# Reading an Interface, One Mutant at a Time

The target is an OB-fold protein from an unclassified Arthrobacter.

Target sequence: MSPQLSADLLDLEPFNADNLTARPFGLVGTKCGGCGYITYPSRSFCPKCRQAGMDITQVMLSPAGRVHSFAVVRQAPEGTPVPYVLAQVDLEDGCRVLAQCVPAQAEQLNINDPVELVPAEFRSRSNEAVLGYKFRTVREESA

Starting nanobody, numbered like the target straight along the chain: QVQLVESGGGLVQPGRSLRLSCAASGYTISDYAMAWYRQAPGKQRELVASIFTSGSTLYADSVKGRFTISRDNGKNTVYLQMNSLKPEDTAVYYCNVLEGNYWGQGTQVTVSS

Co-folded model of the target and the binder:
């Protein structure tokens, strides 16, 4: 079916399909059926209660969070542009996620600033485009 | 300075089509991932579609198969073709650089019988 091969214009594949989904776009973590603890990245066990026999299910994480901490990265492996801001983000679900934060100007970033998840294009080691994510600062939004 | 101006919204009946345009000035759109967002009354702004510099696209599940993002680099313009419109598509639609956090006025799309 040639028209269906518009997917052959090749939507980006997630860098890690266990932790990122493209449709709908979002982060995937795991929830413990026993205690409700939500973990990112996804895990096969609950790190909090560590009880045997608990169902571990995948959950889509909130795209909204706040900056917990950040640093400017000025040296990175070849192929990664520098400088960039790397932030720990506390998501509304209670997970903490490490990712780049944009815009990359640390002078305008503060602890507890609101941020939201945004898709981003990255390059794999084989120089192919892959789907990743960043957080971007949220400007004051009217309802 | 950099500006993005959305146009092409309007009032249409369910099942009809609209094509939104986003004219850019002050930068070259082919250098950036571009996106369409929408915000319905009382709701948070949501990503509808994006087009990366590679040409790859990403769509919200609610619009996949009905909406198509594209760009014309010669006109420095991003488009959103919206087919088979539904009342739930009613919103103000915004164009932006995918990673941008400044917003223009957008263009209103209203789908109602």
């Amino acid at each position: 079916m040639s028209p269906q091969l518009s997917a052959d214009l090749l939507d980006l594949e997630p860098f890690n399909a266990d932790n990122l989904t493209a449709r709908p776009f979002g982060l995937v973590g795991t929830k413990c059926g026993g205690c409700g603890y939500i973990t990112y990245p996804s895990r096969s066990f609950c790190p909090k209660c560590r009880q045997a026999g608990m169902d571990i299910t995948q959950v889509m994480l909130s795209p909204a969070g706040r900056v917990h901490s950040f640093a400017v990265v000025r040296q990175a492996p070849e192929g990664t542009p520098v400088p960039y801001v790397l932030a720990q983000v506390d998501l509304e679900d209670g997970c903490r996620v490490l990712a780049q934060c944009v815009p990359a100007q640390a002078e305008q970033l503060n602890i507890n600033d609101p941020v939201e998840l945004v898709p981003a294009e990255f390059r794999s080691r084989s120089n192919e485009a892959v789907l990743g994510y960043k957080f971007r600062t949220v400007r004051e939004e009217s309802a | 300075q950099v500006q993005l101006v959305e146009s092409g919204g309007g009032l249409v009946q369910p099942g009809r089509s609209l094509r939104l345009s986003c004219a850019a000035s002050g930068y070259t759109i082919s250098d950036y991932a571009m996106a369409w967002y929408r915000q319905a009354p009382g709701k948070q702004r949501e990503l509808v579609a994006s087009i990366f510099t590679s040409g790859s696209t990403l769509y919200a599940d609610s619009v996949k198969g009905r909406f198509t993002i594209s760009r014309d680099n010669g006109k420095n313009t991003v488009y959103l073709q919206m087919n088979s419109l539904k009342p739930e598509d009613t919103a103000v639609y915004y164009c932006n650089v995918l990673e941008g956090n400044y917003w223009g006025q957008g263009t209103q799309v209203t789908v109602s019988s």

Every structure and every effect on binding described here comes from a prediction model, so take them as presumably reasonable guesses, not as measurements.

## 1. D31N and A33S

Can residues that touch nothing matter? Asp31 and Ala33 sit in the nanobody's CDR1, and neither has a steady contact with the target. The first substitution removes a negative charge, and the second adds a small hydroxyl.

The calculation strongly favors the pair: a large predicted gain. Asn31 and Ser33 still make no steady contact. The changes appear elsewhere: the binder's Lys64 forms a salt bridge with target Asp11, and its Asn96 hydrogen-bonds to target Arg136, while Gly100 loses a backbone hydrogen bond to Arg136. Any benefit is therefore probably indirect, and the contacts don't show how it arises or which substitution matters. Both carry forward in the current lead.

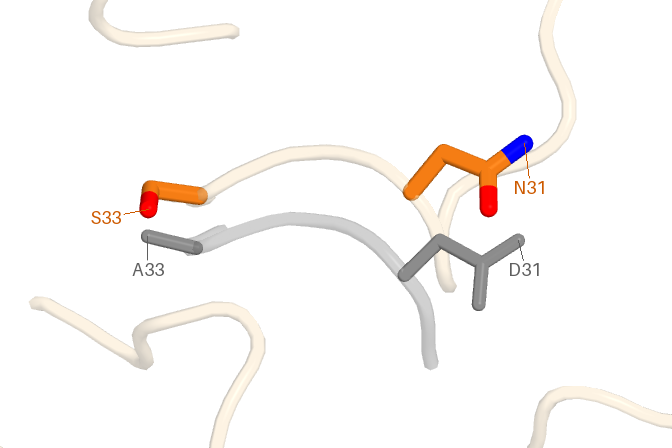
D31N and A33S in close-up, with old side chains gray, new ones orange and target residues blue, though none is close enough to be drawn. The close-ups each come from a single predicted structure, whose polar contacts are dashed; the text goes by what most predictions agree on, which may be fewer bonds.

## 2. Y59Q and L98R

What happens when a greasy contact gains a charge? In CDR3, Leu98 packs against Val118 and Pro119 of the target, and its backbone hydrogen-bonds to Arg136. In CDR2, Tyr59 only grazes Asp11, Ala22 and Arg23. One substitution makes Tyr59 a polar glutamine, the other makes Leu98 an arginine.

This mutant ranks far worse than the current lead, which stays as it is. The model no longer settles on a trustworthy placement, so there are no new contacts to read. A likely contributor is the positive charge put among nonpolar residues and near the target's own Arg136, though Y59Q can't be cleared.

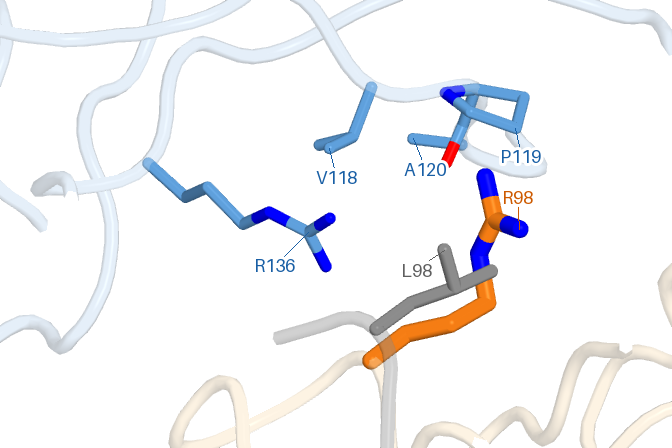
L98R laid onto the earlier design's pose, with target residues Val118, Pro119, Ala120 and Arg136.

## 3. S56I and L98G

If a charge is one test of position 98, what about almost no side chain? L98G strips away the leucine that packs on Val118 and Pro119. Alongside it, S56I changes a CDR2 serine that packs on target Leu12 and hydrogen-bonds to Glu121.

The mutant scores far below the current lead, which is kept. Gly98 makes only slight contact with Val102 and Arg136, and Ile56 skims Glu121 and Ala129. Binder Arg45 gains a salt bridge with Glu116, but Glu99 loses its packing on Val102 and Lys134. Glycine can't replace leucine's nonpolar surface, and isoleucine can't replace serine's hydrogen bond, so either loss may contribute.

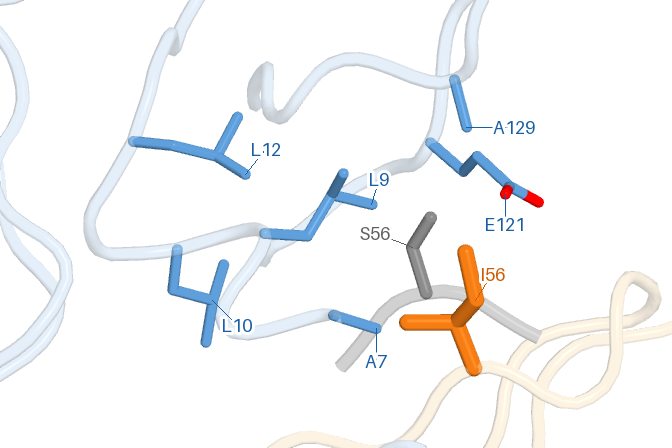
S56I with target residues Ala7, Leu9, Leu10, Leu12, Glu121 and Ala129.

## 4. S54V and G100L

Does a small hydroxyl earn its place? Ser54, in CDR2, hydrogen-bonds to target Glu121. Gly100, in CDR3, uses its backbone to hydrogen-bond to Arg139. The substitutions put a nonpolar valine at 54 and a much larger leucine at 100.

Binding is predicted to weaken greatly, and the current lead stands. No dependable pose emerges. Valine can't hydrogen-bond to Glu121 through its side chain, which may be part of the problem; the added bulk at 100 may be another.

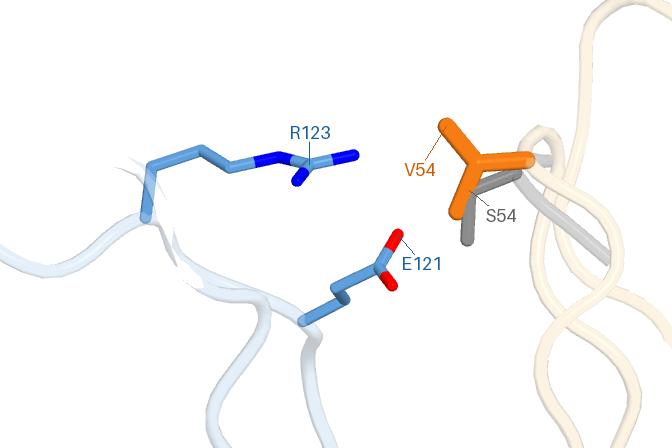
S54V laid onto the earlier design's pose, with target residues Glu121 and Arg123.

## 5. N31D, T53I and S56A

How much of CDR2's polar edge can go? Here Asn31, still without a steady contact, returns to aspartate. Thr53, which lightly brushes Glu121, becomes isoleucine. Ser56, which packs on Leu12 and hydrogen-bonds to Glu121, becomes alanine.

The calculation sees practically no difference, so the current lead is retained. Ala56 still packs on Leu12, and Ile53 still brushes Glu121. The Ser56 hydrogen bond is gone, but the backbone of neighboring Ser54 now makes one to Glu121, which may compensate. With three substitutions together, small effects could also be cancelling out.

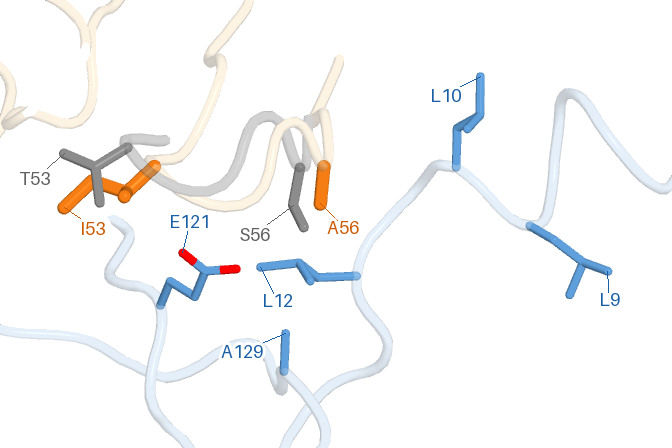
T53I and S56A with target residues Leu9, Leu10, Leu12, Glu121 and Ala129.

## 6. L58M, Y59S and Y102W

Can one nonpolar side chain do another's job? Leu58, in CDR2, packs on target residues Ala22, Phe25, Pro119 and Leu131. It becomes methionine, also nonpolar but more flexible. Next door, the lightly touching Tyr59 shrinks to serine, and in CDR3 Tyr102, which just reaches Arg139, becomes tryptophan.

This mutant ranks better, a plain predicted gain, and all three substitutions join the current lead. Met58 keeps Ala22, Phe25 and Leu131 but gives up Pro119. Ser59 and Trp102 remain peripheral. Nearby, binder Leu47 now packs on Phe25 and Phe52 on Leu131, while Glu99 loses its salt bridge with Lys134. The wider nonpolar contact may explain the gain, but the three substitutions aren't separated.

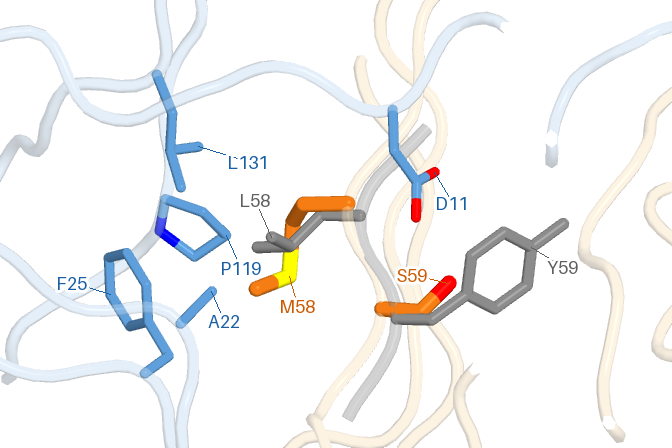
L58M and Y59S with target residues Asp11, Ala22, Phe25, Pro119 and Leu131.

## 7. F52I and W102Y

Is any large nonpolar residue enough at position 52? Phe52, in CDR2, packs on Leu12, Pro119, Ala120, Glu121 and Leu131 of the target. It becomes isoleucine, while Trp102, at the edge near Arg139, reverts to tyrosine.

The mutant is strongly disfavored by the calculation, and the current lead holds. Its pose can't be relied on. Isoleucine is nonpolar too, but it lacks the broad aromatic ring, and that may cost contact across so many neighbors. W102Y remains a possible contributor.

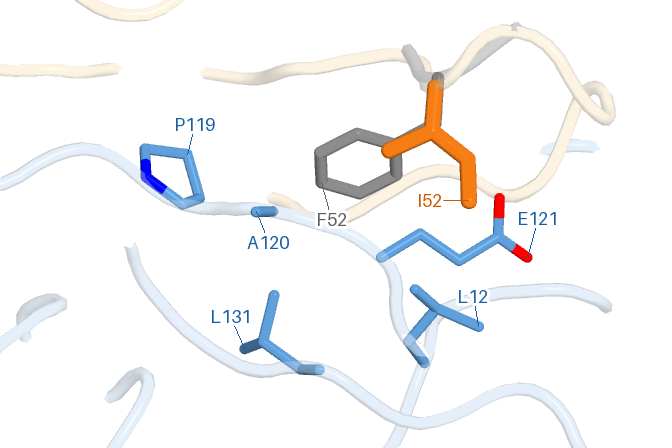
F52I laid onto the earlier design's pose, with target residues Leu12, Pro119, Ala120, Glu121 and Leu131.

## 8. S59Y and N101E

Should an acid suit a spot beside an arginine? Asn101, in CDR3, packs on and hydrogen-bonds to target Arg136, and its side chain also hydrogen-bonds to the backbone of Thr137. It becomes glutamate, as the peripheral Ser59 returns to tyrosine.

The predicted loss is large, and the current lead remains. The model finds no convincing arrangement. Opposite charges attract, so charge next to Arg136 doesn't explain the result; losing asparagine's neutral amide may matter more.

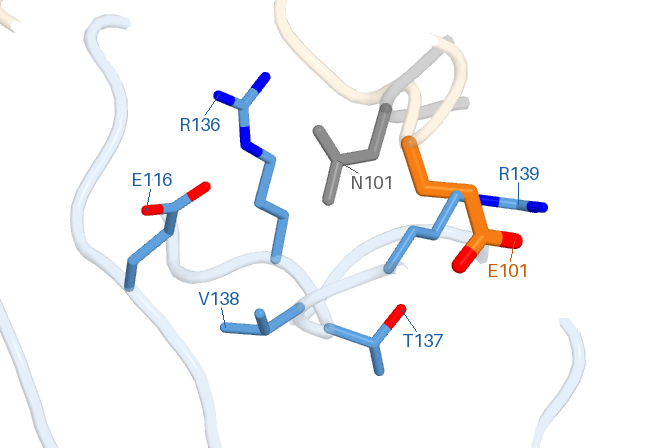
N101E laid onto the earlier design's pose, with target residues Glu116, Arg136, Thr137, Val138 and Arg139.

## 9. T57K and N101L

And if position 101 turns nonpolar? N101L removes the amide that serves Arg136 and Thr137. T57K replaces a CDR2 threonine whose side chain hydrogen-bonds to Asp11 and to the backbone of Ala7, and whose backbone pairs with that of Leu12.

Again the mutant scores far below the current lead, which is unchanged. Neither new residue can be placed with confidence. Leucine can't hydrogen-bond through its side chain, a likely handicap here, while the effect of the longer, charged lysine can't be separated.

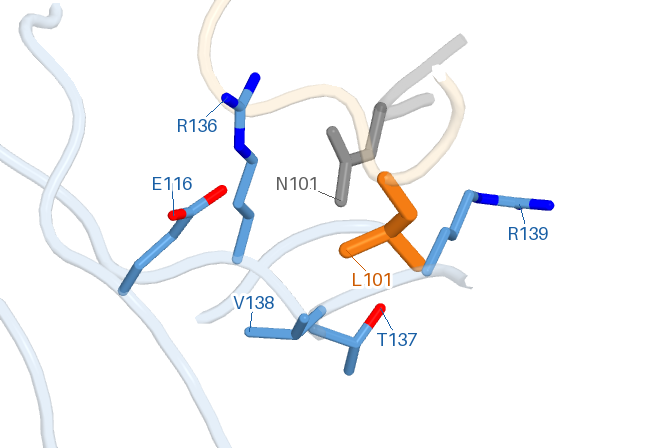
N101L laid onto the earlier design's pose, with target residues Glu116, Arg136, Thr137, Val138 and Arg139.

## 10. M58L and S59Y

What if two of the lead's substitutions are undone and Trp102 stays? Met58, packed on Ala22, Phe25 and Leu131, returns to leucine, and Ser59, lightly touching Asp11 and Ala22, returns to tyrosine.

The mutant ranks worse, a plain predicted loss, so Met58 and Ser59 stay. Leu58 recovers Pro119, yet Leu47 loses Phe25, Phe52 loses Leu131, and Asp61 loses a backbone pairing with Ala22. Met58 and Ser59 together seem to support the surrounding contacts, and Trp102 alone doesn't preserve the full advantage.

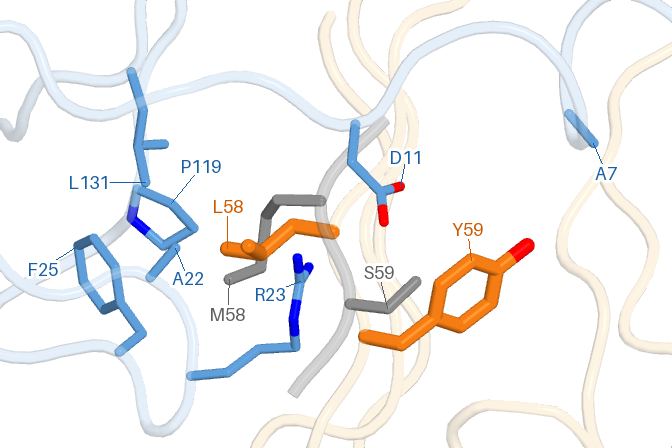
M58L and S59Y with target residues Ala7, Asp11, Ala22, Arg23, Phe25, Pro119 and Leu131.

## 11. F52N, T57Y and N96D

Can polar groups stand in for an aromatic ring? F52N puts an amide where Phe52 packs on five target residues. T57Y enlarges the threonine that hydrogen-bonds to Asp11 and Ala7, and N96D gives a charge to the CDR3 asparagine that hydrogen-bonds to Arg136.

Binding is predicted to weaken greatly; the current lead survives. No credible pose is left to interpret. Placing a polar amide against mostly nonpolar neighbors is a probable cost, but all three positions had contacts to lose.

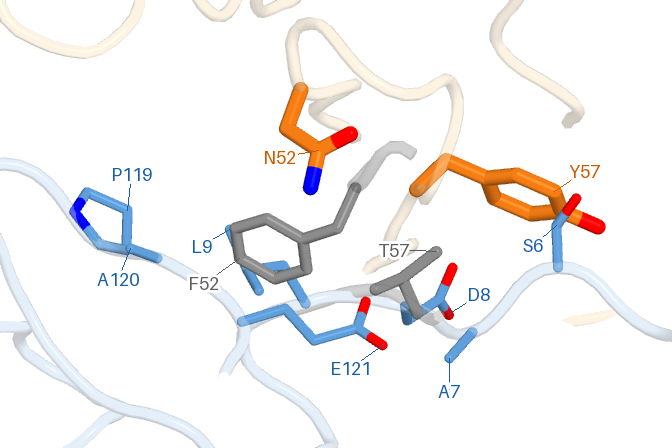
F52N and T57Y with target residues Ser6, Ala7, Asp8, Leu9, Pro119, Ala120 and Glu121.

## 12. S54G, V97F and E99I

Could more nonpolar bulk in CDR3 make up for a lost hydroxyl? S54G removes the side chain that hydrogen-bonds to Glu121. Val97, close to Arg136, becomes phenylalanine, and Glu99, skirting Val102 and Pro103, becomes isoleucine.

The answer is a large predicted loss, and the current lead is kept. The model commits to no clear placement. Glycine can't make Ser54's side-chain hydrogen bond, one plausible reason among three substitutions.

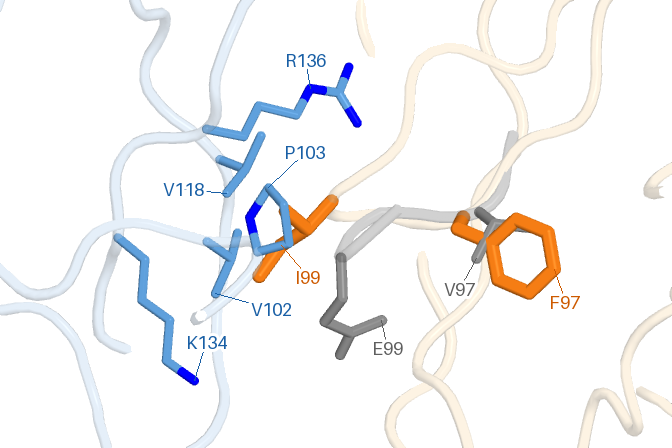
V97F and E99I laid onto the earlier design's pose, with target residues Val102, Pro103, Val118, Lys134 and Arg136.

## 13. S54G, N96L and V97A

What if CDR3 is trimmed at 97 instead? S54G returns, V97A shortens the residue near Arg136, and N96L replaces the asparagine that hydrogen-bonds to Arg136.

This mutant also ranks far worse, leaving the current lead in place. The interface can't be modelled with confidence. Two side chains able to hydrogen-bond, to Glu121 and Arg136, are gone at once, which probably hurts, though the shares are unknown.

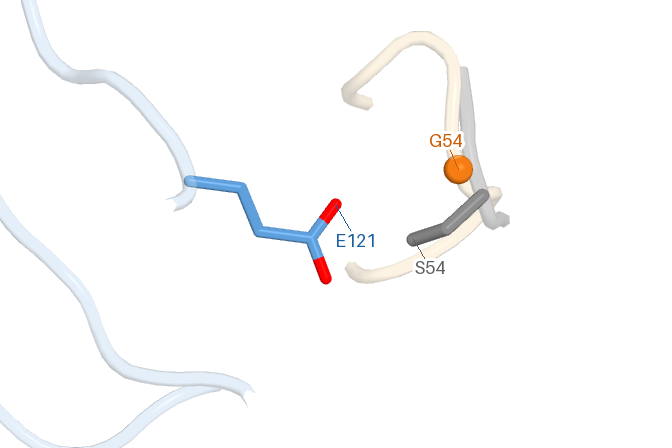
S54G laid onto the earlier design's pose, with target residue Glu121.

## 14. S56T and N96A

Is a gentler pair easier to bear? S56T keeps the hydroxyl that reaches Glu121 and adds a methyl group. N96A removes the amide that hydrogen-bonds to Arg136.

It is not: the calculation strongly disfavors the mutant, and the current lead stays. Thr56 keeps its hydrogen bond to Glu121 but packs on Leu9 instead of Leu12, and Ala96 merely nears Arg136. The whole pose shifts, with Phe52 and Met58 also moving onto Leu9. Losing the Asn96 hydrogen bond may loosen the original placement, but S56T could share the blame.

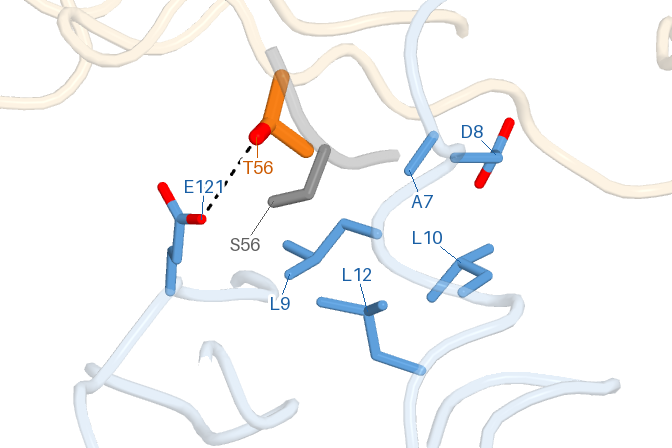
S56T with target residues Ala7, Asp8, Leu9, Leu10, Leu12 and Glu121.

## 15. S54A and E99W

Does a large aromatic ring help at the rim? E99W puts one where Glu99 lightly meets Val102 and Pro103. S54A removes only the hydroxyl that hydrogen-bonds to Glu121.

The predicted loss is large, and the current lead is not replaced. No reliable pose results. The missing hydroxyl and the bulky, uncharged tryptophan are both reasonable suspects.

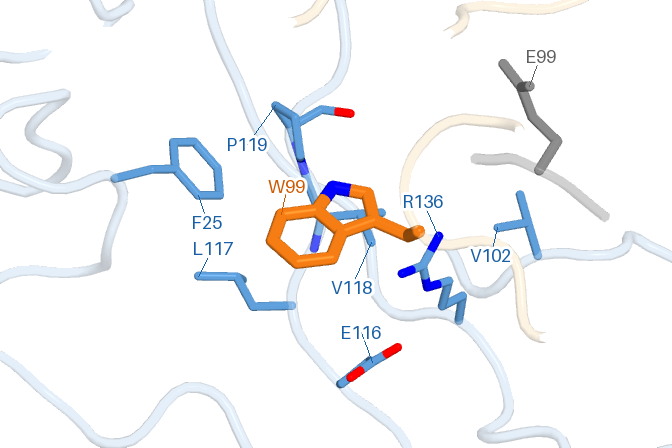
E99W laid onto the earlier design's pose, with target residues Phe25, Val102, Glu116, Leu117, Val118, Pro119 and Arg136.

## What does this target want?

The overall best is the mutant carrying D31N, A33S, L58M, Y59S and Y102W, which ranks far better than the starting design.

Final design: QVQLVESGGGLVQPGRSLRLSCAASGYTISNYSMAWYRQAPGKQRELVASIFTSGSTMSADSVKGRFTISRDNGKNTVYLQMNSLKPEDTAVYYCNVLEGNWWGQGTQVTVSS

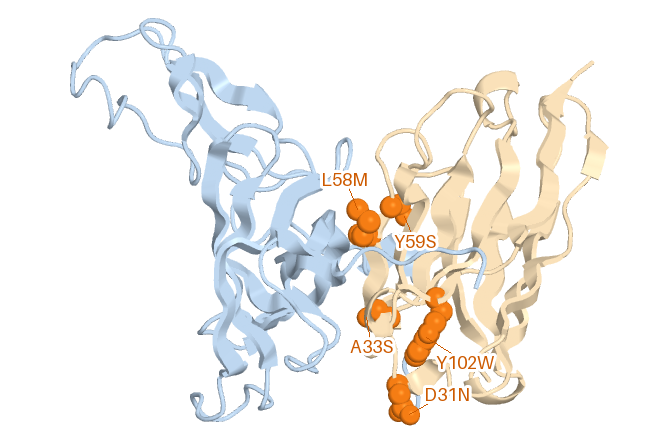
The whole final complex, with the target pale blue, the binder pale orange and the side chains that differ from the start as orange spheres.

The predictions favor a nonpolar center with polar contacts around it. Phe52 and Met58 cover the target's patch of Leu12, Ala22, Phe25, Pro119 and Leu131. At 52, keep the aromatic ring: isoleucine and asparagine both accompany large losses. At 58, methionine beside Ser59 is preferred to leucine beside Tyr59. At 98, keep leucine against Val118 and Pro119, and avoid arginine or glycine.

Around that center, small polar side chains are the safer choice. Ser54 faces Glu121, and valine, glycine and alanine there all appear in mutants that fare far worse. Thr57 serves Asp11 and Ala7; avoid lysine or tyrosine. Asn96 and Asn101 meet Arg136, and neither acidic nor nonpolar replacements are favored. Ser56 looks more forgiving, since alanine there is tolerated in one combination.

The doubt is shared by all these lessons: every mutant combines substitutions, so they mark positions to protect, not proven causes. The large gain with Asn31 and Ser33 adds a caution, because residues without direct contacts can still matter to the prediction.